A binder for this site on a leucine-rich repeat domain-containing protein from Nostoc faces a problem of mixed chemistry. A helix presents positive and negative charges side by side, a loop carries several aromatic rings, and neighbouring strands mingle acidic with aliphatic side chains. Covering such a surface means fitting its nonpolar parts without leaving charges stripped of both water and partners.

The target sequence is: MVNTPQRFLEKIREAKNKQLKELDLSNHWFIYDKEKLTEIPVEVFELEWLEVLDLSGNKLTTLPEAIARLQQLTSLDLSSNQLTTLPEAIASLQQLTS

The starting binder, a nanobody of 116 residues, is: QVQLVESGGGLVQPGGRLRLSCAASGFEFHLYEMQWYRQSPGTERELVAAISLGGGTTDYGDSVKGRFTISRDNAKTTVYLEMNSLKPEDTATYYCSAIYFRRQYWGRGTQVTVSS

Backbone model:
């Protein structure tokens, strides 16, 4: 079972309600490991208008195929995670520049 | 125009208390994580406390945990730092900071001096 830290839930909720094009789920300012993501909350993939997604500084080990739903992404920051593989679907995100 | 204005600093004796305020304007306050930092001469700026958008999550530096409390009032676009049991080591300039993604804004700071 995946437990999403409350501060990330607040950010996702605001992005959905205001249709924000940027979502910052990075973890650079909190010192507790329990405040880090181990999986991308599924609600993120509903935000198909997103252009910038920052997931840096978390504990992600995989990136689900659903990432391909975010066709508007120009920036996806996955640095400082524990990824071992990327899904083939990421190649369909042809607007990525970073 | 983005503004962060700290107030409430001053001179206090050890064991005393102060309440800092940071009034914010010029941006969508409720979208920003808010933080307090402090810096003494010759040192690097250090994180003191952080608070999430709705105030549901807070965090503190180890040296102030249990003595300092961060809070925010989104309706008044203000963040607070309640400082209790102050020590000479807490002497520093305290800065309010607002963080959204890669953008970080800073106030001008307010001086807190703890001395007998």
């Amino acid at each position: 079972m995946v437990n999403t830290p409350q501060r990330f839930l607040e950010k996702i909720r605001e992005a959905k309600n205001k249709q924000l094009k940027e979502l910052d789920l990075s973890n650079h300012w909190f010192i507790y490991d329990k405040e880090k993501l181990t999986e991308i909350p599924v609600e993120v993939f509903e935000l198909e208008w997103l252009e910038v997604l920052d997931l840096s500084g978390n504990k992600l080990t995989t990136l689900p195929e659903a990432i391909a739903r975010l066709q508007q992404l120009t920036s996806l920051d996955l640095s400082s995670n524990q990824l071992t593989t990327l899904p083939e679907a990421i190649a369909s995100l042809q607007q990525l520049t970073s | 125009q983005v503004q962060l204005v700290e107030s409430g600093g001053g001179l206090v004796q050890p064991g005393g208390r102060l309440r800092l305020s940071c009034a914010a304007s010029g941006f969508e306050f409720h979208l920003y994580e808010m933080q307090w930092y402090r810096q003494s001469p010759g040192t690097e700026r250090e994180l003191v406390a952080a608070i999430s958008l709705g105030g549901g999550t807070t965090d503190y530096g180890d040296s102030v945990k249990g003595r300092f409390t961060i809070s925010r009032d989104n309706a008044k676009t203000t963040v607070y730092l309640e400082m209790n049991s102050l020590k000479p080591e807490d002497t520093a300039t305290y800065y309010c900071s607002a963080i959204y993604f890669r953008r970080q804004y800073w106030g001008r700071g307010t001086q807190v001096t703890v001395s007998s």

Residues are numbered sequentially along each chain, not by an antibody convention. Every structure and every effect on binding described here is computed rather than measured. Each candidate is made from the working design, the best so far, and compared with it.

## L31V and Y100W

In the variant carrying L31V and Y100W, the interaction with the target is predicted to be preserved. In CDR1, valine lies against target E14 as leucine does. In CDR3, tryptophan rests on target E22, where tyrosine only grazes E22 and D24. The larger ring brings no evident net benefit, and the starting sequence remains the working design.

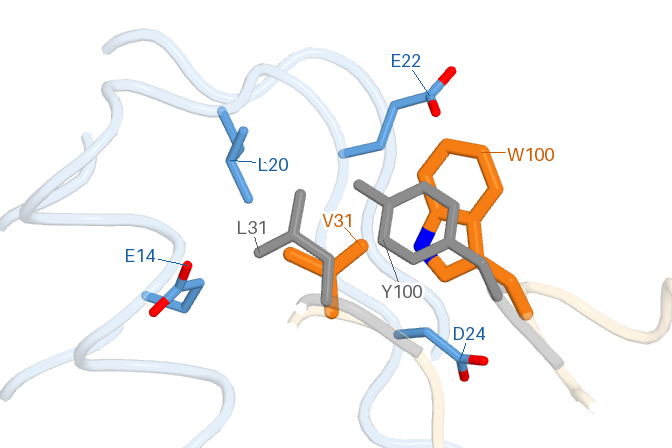
L31V and Y100W near target E14, L20, E22 and D24, with old side chains in gray, new ones in orange and target residues in blue. These views use one predicted model apiece and draw its polar contacts as dashes; the description keeps to bonds found in a majority of the models.

## E33V

Against the target, E33V makes for a far worse predicted binder. The CDR1 glutamate forms salt bridges with target R7 and K11 and also lies along K11. Valine is short and uncharged, and the candidate has no reliable pose. Pairing with these basic helix residues appears central to recognition, so E33 stays.

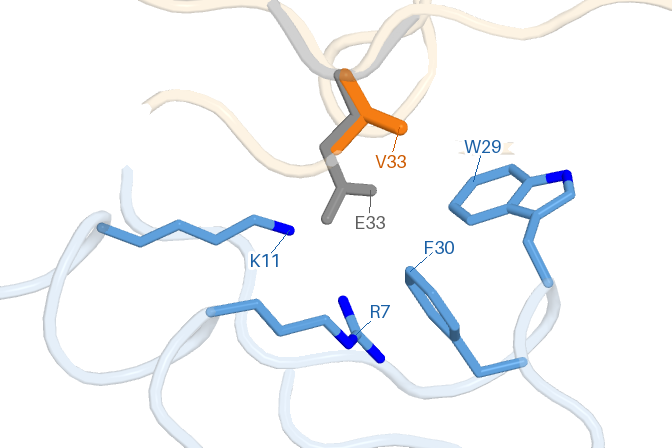
E33V laid onto the earlier design's pose, with target R7, K11, W29 and F30.

## S52T and I99V

S52T with I99V may render the binder less potent, according to the prediction. In CDR2, S52 sits against target R7 and donates a hydrogen bond to E10, while I99 in CDR3 has no consistent contact. The candidate cannot be placed with confidence and is set aside. Threonine keeps the hydroxyl, but its added methyl may crowd the helix; a contribution from I99V cannot be excluded.

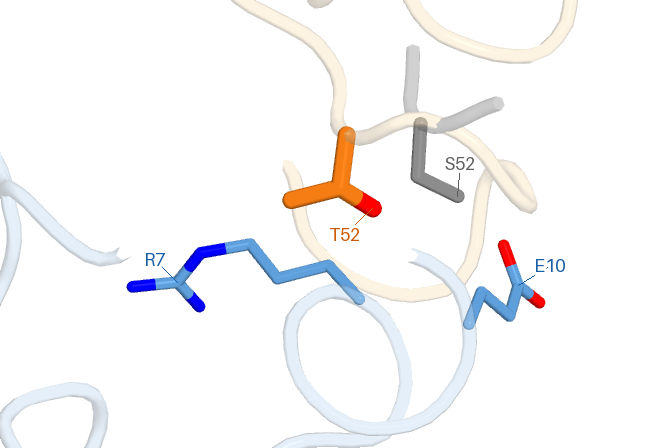
S52T beside target R7 and E10.

## E33R and T57L

The affinity predicted for E33R with T57L shows a steep decline from the working design. Arginine puts a positive charge where glutamate pairs with target R7 and K11, and leucine replaces a CDR2 threonine that rests on R7. No dependable pose emerges, and neither substitution is kept. Charge repulsion is the likely cause, in keeping with E33V, although T57L is not tested alone.

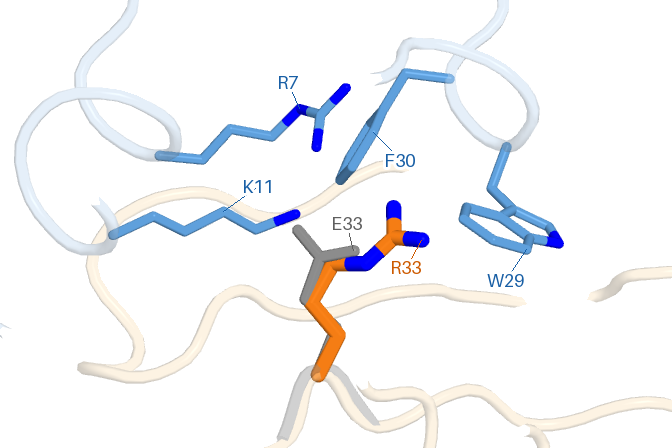
E33R laid onto the earlier design's pose, with target R7, K11, W29 and F30.

## L53I

In the L53I variant, the modelled interaction is strengthened. This CDR2 leucine lies against target K11 and makes a backbone hydrogen bond to E10. Isoleucine gives up that bond but fits against both residues, suggesting that branching closer to the backbone suits the carbon stems of these charged side chains. Elsewhere, binder H30 gains contact with target E14, and binder R102 a hydrogen bond to target S79. L53I enters the working design.

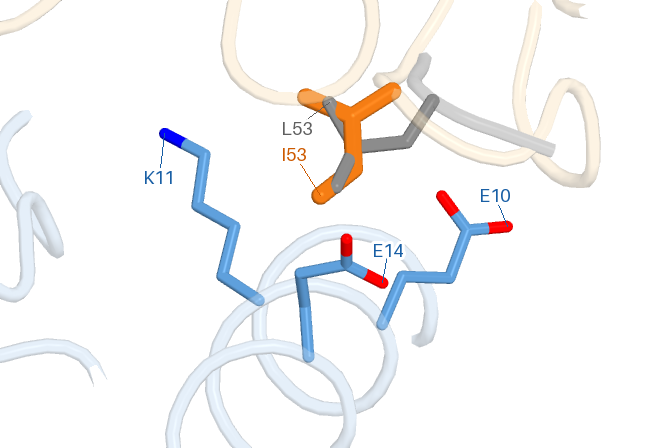
L53I beside target E10, K11 and E14.

## T57F and Y100R

Against the target, T57F and Y100R together make for a better predicted binder. T57, which now only brushes the target, becomes a ring lying on target R7 and E35. At binder position 100, tyrosine's hydrogen bond to target E22 gives way to a salt bridge and a hydrogen bond to its backbone. Binder L31 also reaches target L20, and I99 replaces R102 against target H28. Added surface and charge pairing could each help, and both substitutions are carried forward.

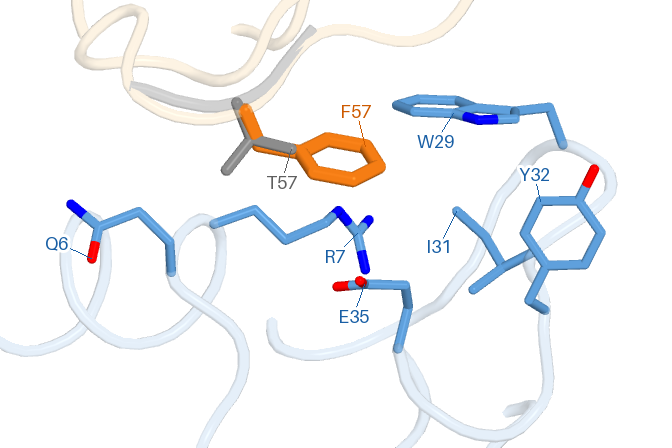
T57F among target Q6, R7, W29, I31, Y32 and E35.

## A50I and F57G

A50I with F57G is predicted to leave the binder less potent. Isoleucine reaches target F30 from a CDR2 position where alanine has no regular partner. Glycine, however, abandons the ring's contacts with target R7 and E35 and scarcely meets E10, while several other contacts rearrange. The lost aromatic surface plausibly outweighs the gain, and the working design is unchanged.

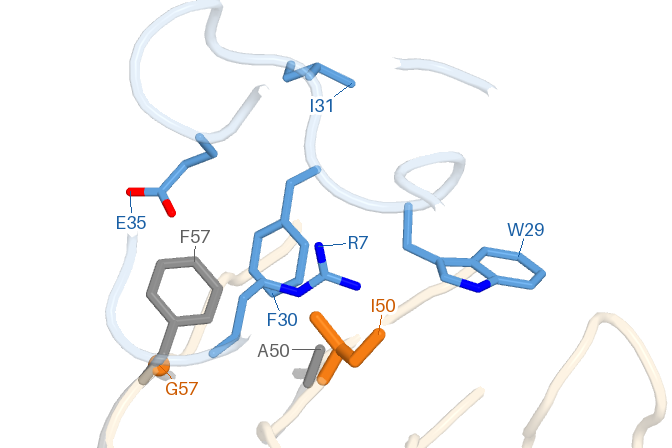
F57G and A50I with target R7, W29, F30, I31 and E35.

## L31P and I53L

Computed affinity for L31P with I53L falls far below that of the working design. Binder L31 touches target L20, and I53 covers target E10 and K11; after the substitutions the pose is uncertain. Leucine at 53 supports a pose in the starting design, so suspicion falls mainly on proline, which restricts the backbone and may distort CDR1 near E33. Both are discarded.

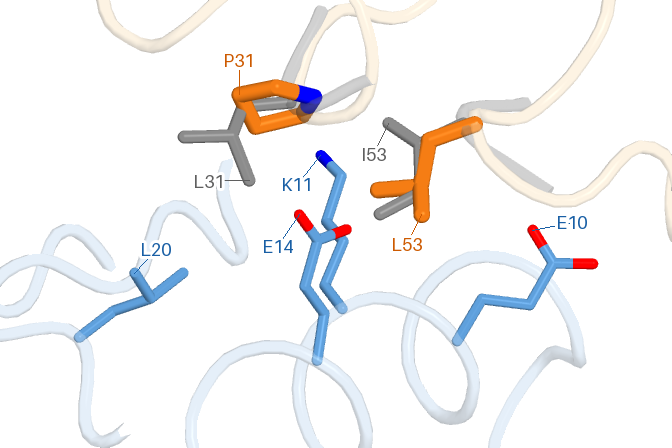
I53L and L31P with target E10, K11, E14 and L20.

## S52R and G56D

In the variant with S52R and G56D, the predicted interaction is greatly weakened. The hydroxyl of S52 and the backbone of binder G56 both hydrogen-bond to target E10. Arginine brings bulk and like charge next to target R7, while aspartate brings like charge near E10 and removes glycine's flexibility. Either could explain the absence of a credible pose, and neither is retained.

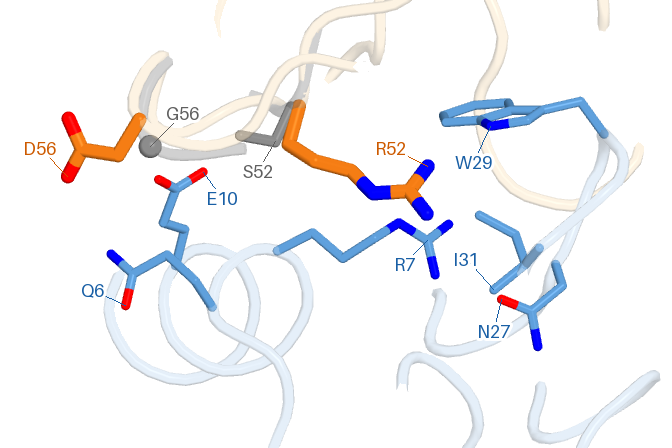
S52R and G56D laid onto the earlier design's pose, with target Q6, R7, E10, N27, W29 and I31.

## F57H and I99L

Against the target, F57H with I99L makes for an essentially unchanged binder in the prediction. Histidine keeps the contact with target R7 but not E35, while leucine holds target H28 and adds F30. Binder I53 gains a backbone hydrogen bond to target E10, but R100 loses its bond to the E22 backbone and L31 leaves L20. Gains and losses appear to balance, and the working design stands.

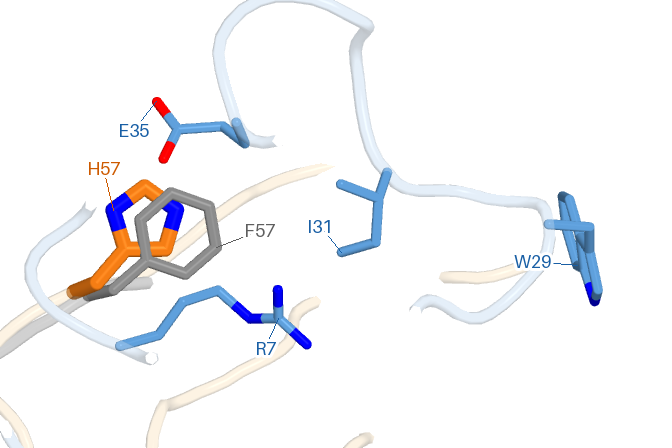
F57H with target R7, W29, I31 and E35.

## A50G

A50G is expected to leave the binder about equally potent. Alanine has no lasting target contact, and glycine only skims target W29. That tryptophan gains a hydrogen bond from binder E33 and contact with F57, yet these bring no overall advance. The methyl group seems dispensable at this stage, but with nothing gained, A50 remains.

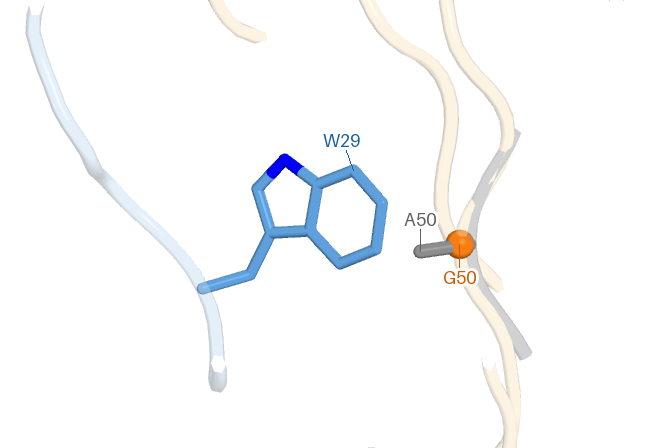
A50G beside target W29.

## A50T and I53Q

Predicted affinity for A50T with I53Q drops sharply. Threonine adds a polar branch at a position without a steady partner, and glutamine replaces the hydrocarbon covering target E10 and K11. The candidate has no trustworthy pose and is dropped. Since both glycine and isoleucine at 50 allow a pose, the loss of nonpolar fit at 53 is the likelier explanation, though it is not isolated.

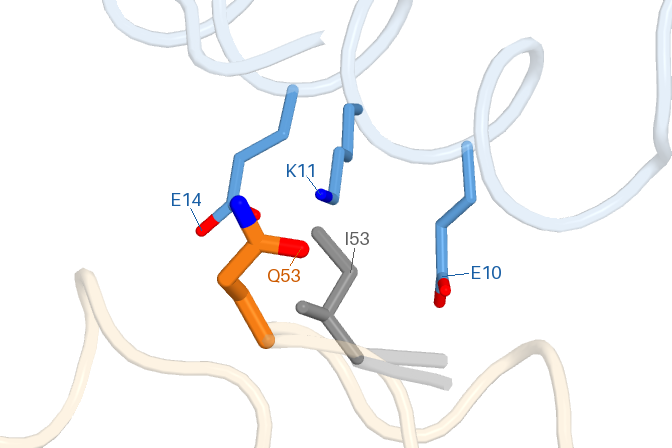
I53Q beside target E10, K11 and E14.

## A50I and S52D

In the variant with A50I and S52D, the computed interaction is much weakened, and no pose is well defined. Aspartate replaces the serine hydroxyl that bonds to target E10, setting one carboxylate against another; nearby target R7 apparently cannot compensate. A50I retains a pose when paired with F57G, which points toward S52D here. The working design keeps alanine and serine.

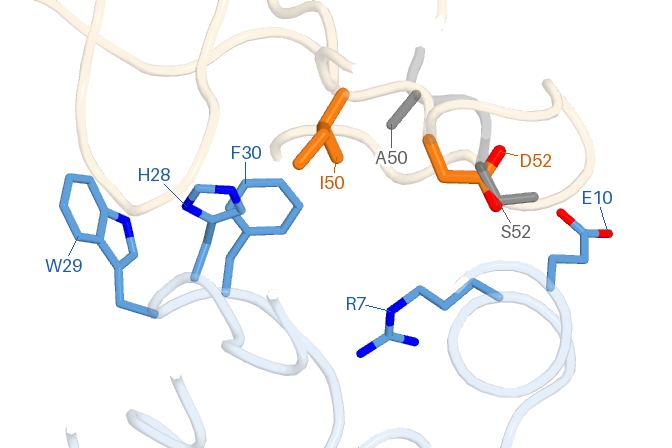
S52D and A50I with target R7, E10, H28, W29 and F30.

## E33D and Q35R

Against the target, E33D with Q35R makes for a worse predicted binder. The shorter aspartate keeps the salt bridge to target K11 but loses R7. Arginine at CDR1 position 35 meets target W29, where glutamine has no stable contact, and binder I99 shifts from target H28 to W29 as R102 takes its place. The result suggests that reach matters alongside charge at 33, though Q35R may share the cost. Neither is adopted.

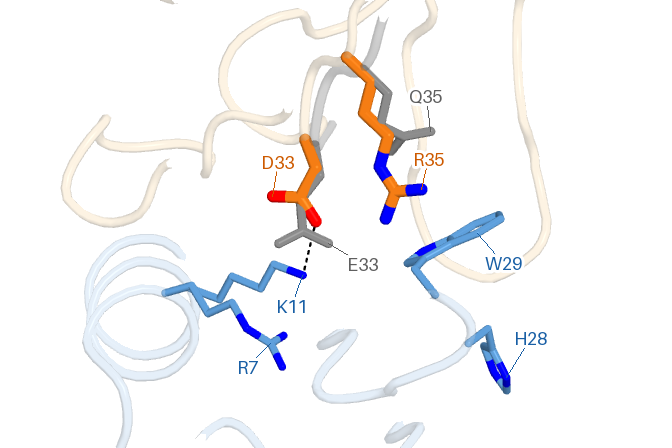
E33D and Q35R with target R7, K11, H28 and W29.

## D59Y and R102I

D59Y with R102I may render the binder more potent, by the prediction. In CDR2, an aspartate that now hardly meets target F30 becomes a tyrosine lying against F30 and Y32. In CDR3, arginine's hydrogen bond to the backbone of target N27 is exchanged for isoleucine's contact with H28. Binder E33 and I99 engage target W29, and F57 reaches target I31, while binder H30 and L31 lose contacts with target E14 and L20, respectively. Less polar side chains plausibly suit this aromatic loop, and both join the working design with the credit undivided.

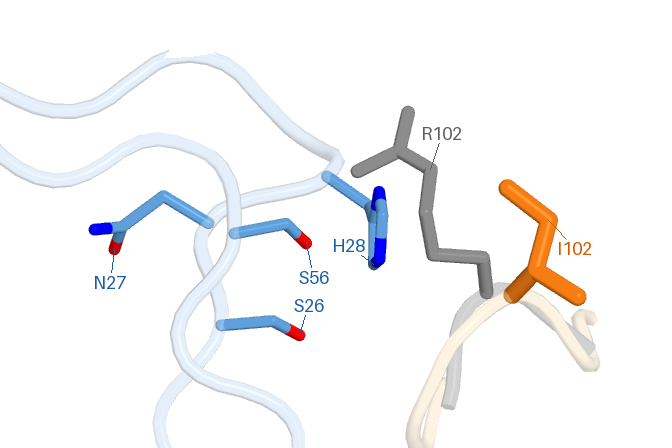
R102I with target S26, N27, H28 and S56.

## Q35Y and F101V

The affinity computed for Q35Y with F101V is far below that of the working design. Binder Q35 now rests on target W29, where tyrosine may be too bulky. F101 in CDR3 spreads across target E22, L23, D24, V52 and D54, and its backbone hydrogen-bonds to D24. Valine is unlikely to span that surface. The pose is no longer secure, and both substitutions are rejected.

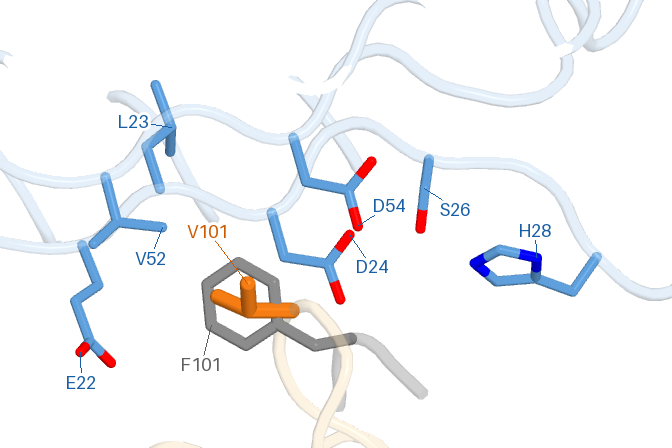
F101V with target E22, L23, D24, S26, H28, V52 and D54.

## F101G

In the F101G variant, the predicted interaction is severely weakened, with no convincing pose. Glycine could in principle still make the backbone bond to target D24, but it removes the whole ring from the strand surface and loosens the loop. This single substitution supports reading F101 as an anchor, and phenylalanine stays.

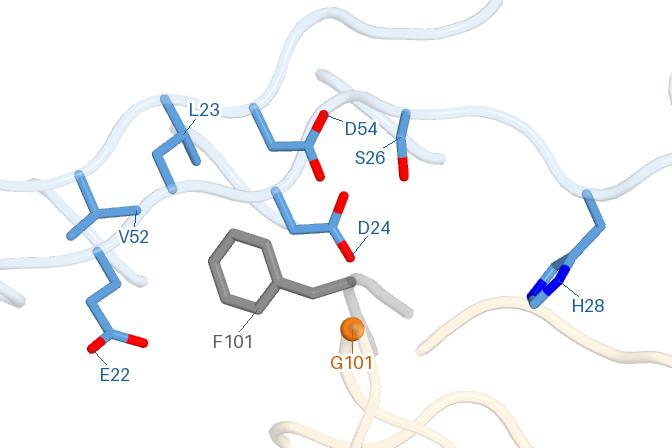
F101G with target E22, L23, D24, S26, H28, V52 and D54.

## The resulting design

The best design overall combines L53I, T57F, D59Y, Y100R and R102I. It is predicted to bind far better than the starting nanobody, and its interface is modelled with confidence.

Its sequence is: QVQLVESGGGLVQPGGRLRLSCAASGFEFHLYEMQWYRQSPGTERELVAAISIGGGFTYYGDSVKGRFTISRDNAKTTVYLEMNSLKPEDTATYYCSAIRFIRQYWGRGTQVTVSS

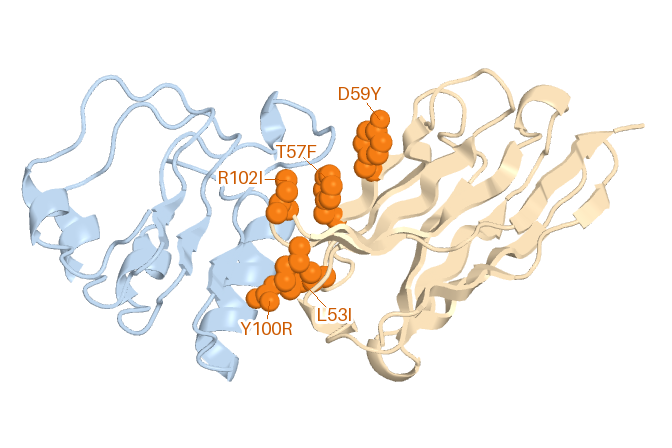
The whole final complex, with the target in pale blue, the binder in pale orange and side chains that differ from the start as orange spheres.

## What the target asks of a binder

At the target helix, the predictions favor glutamate at binder position 33, long enough to pair with both R7 and K11. Around target E10 they favor a small hydroxyl at 52, isoleucine at 53, and the backbone hydrogen bonds of binder G54 and G56. On the strands, they favor phenylalanine at 101 as an anchor, with arginine at 100 to pair with target E22.

Around the aromatic loop, the favored design places rings at 57 and 59 and an aliphatic side chain at 102, although each arrives with a second substitution. Binder Q35, L47, A50 and I99 surround target W29. There appears to be some latitude for valine at 31, glycine at 50, histidine at 57 and leucine at 99.

The clearest things to avoid, by these predictions, are losing the charge at 33 and stripping the ring from 101. Paired substitutions also argue, less directly, against a shorter acid at 33, bulk or charge at 52, a polar residue at 53, proline at 31 and glycine at 57.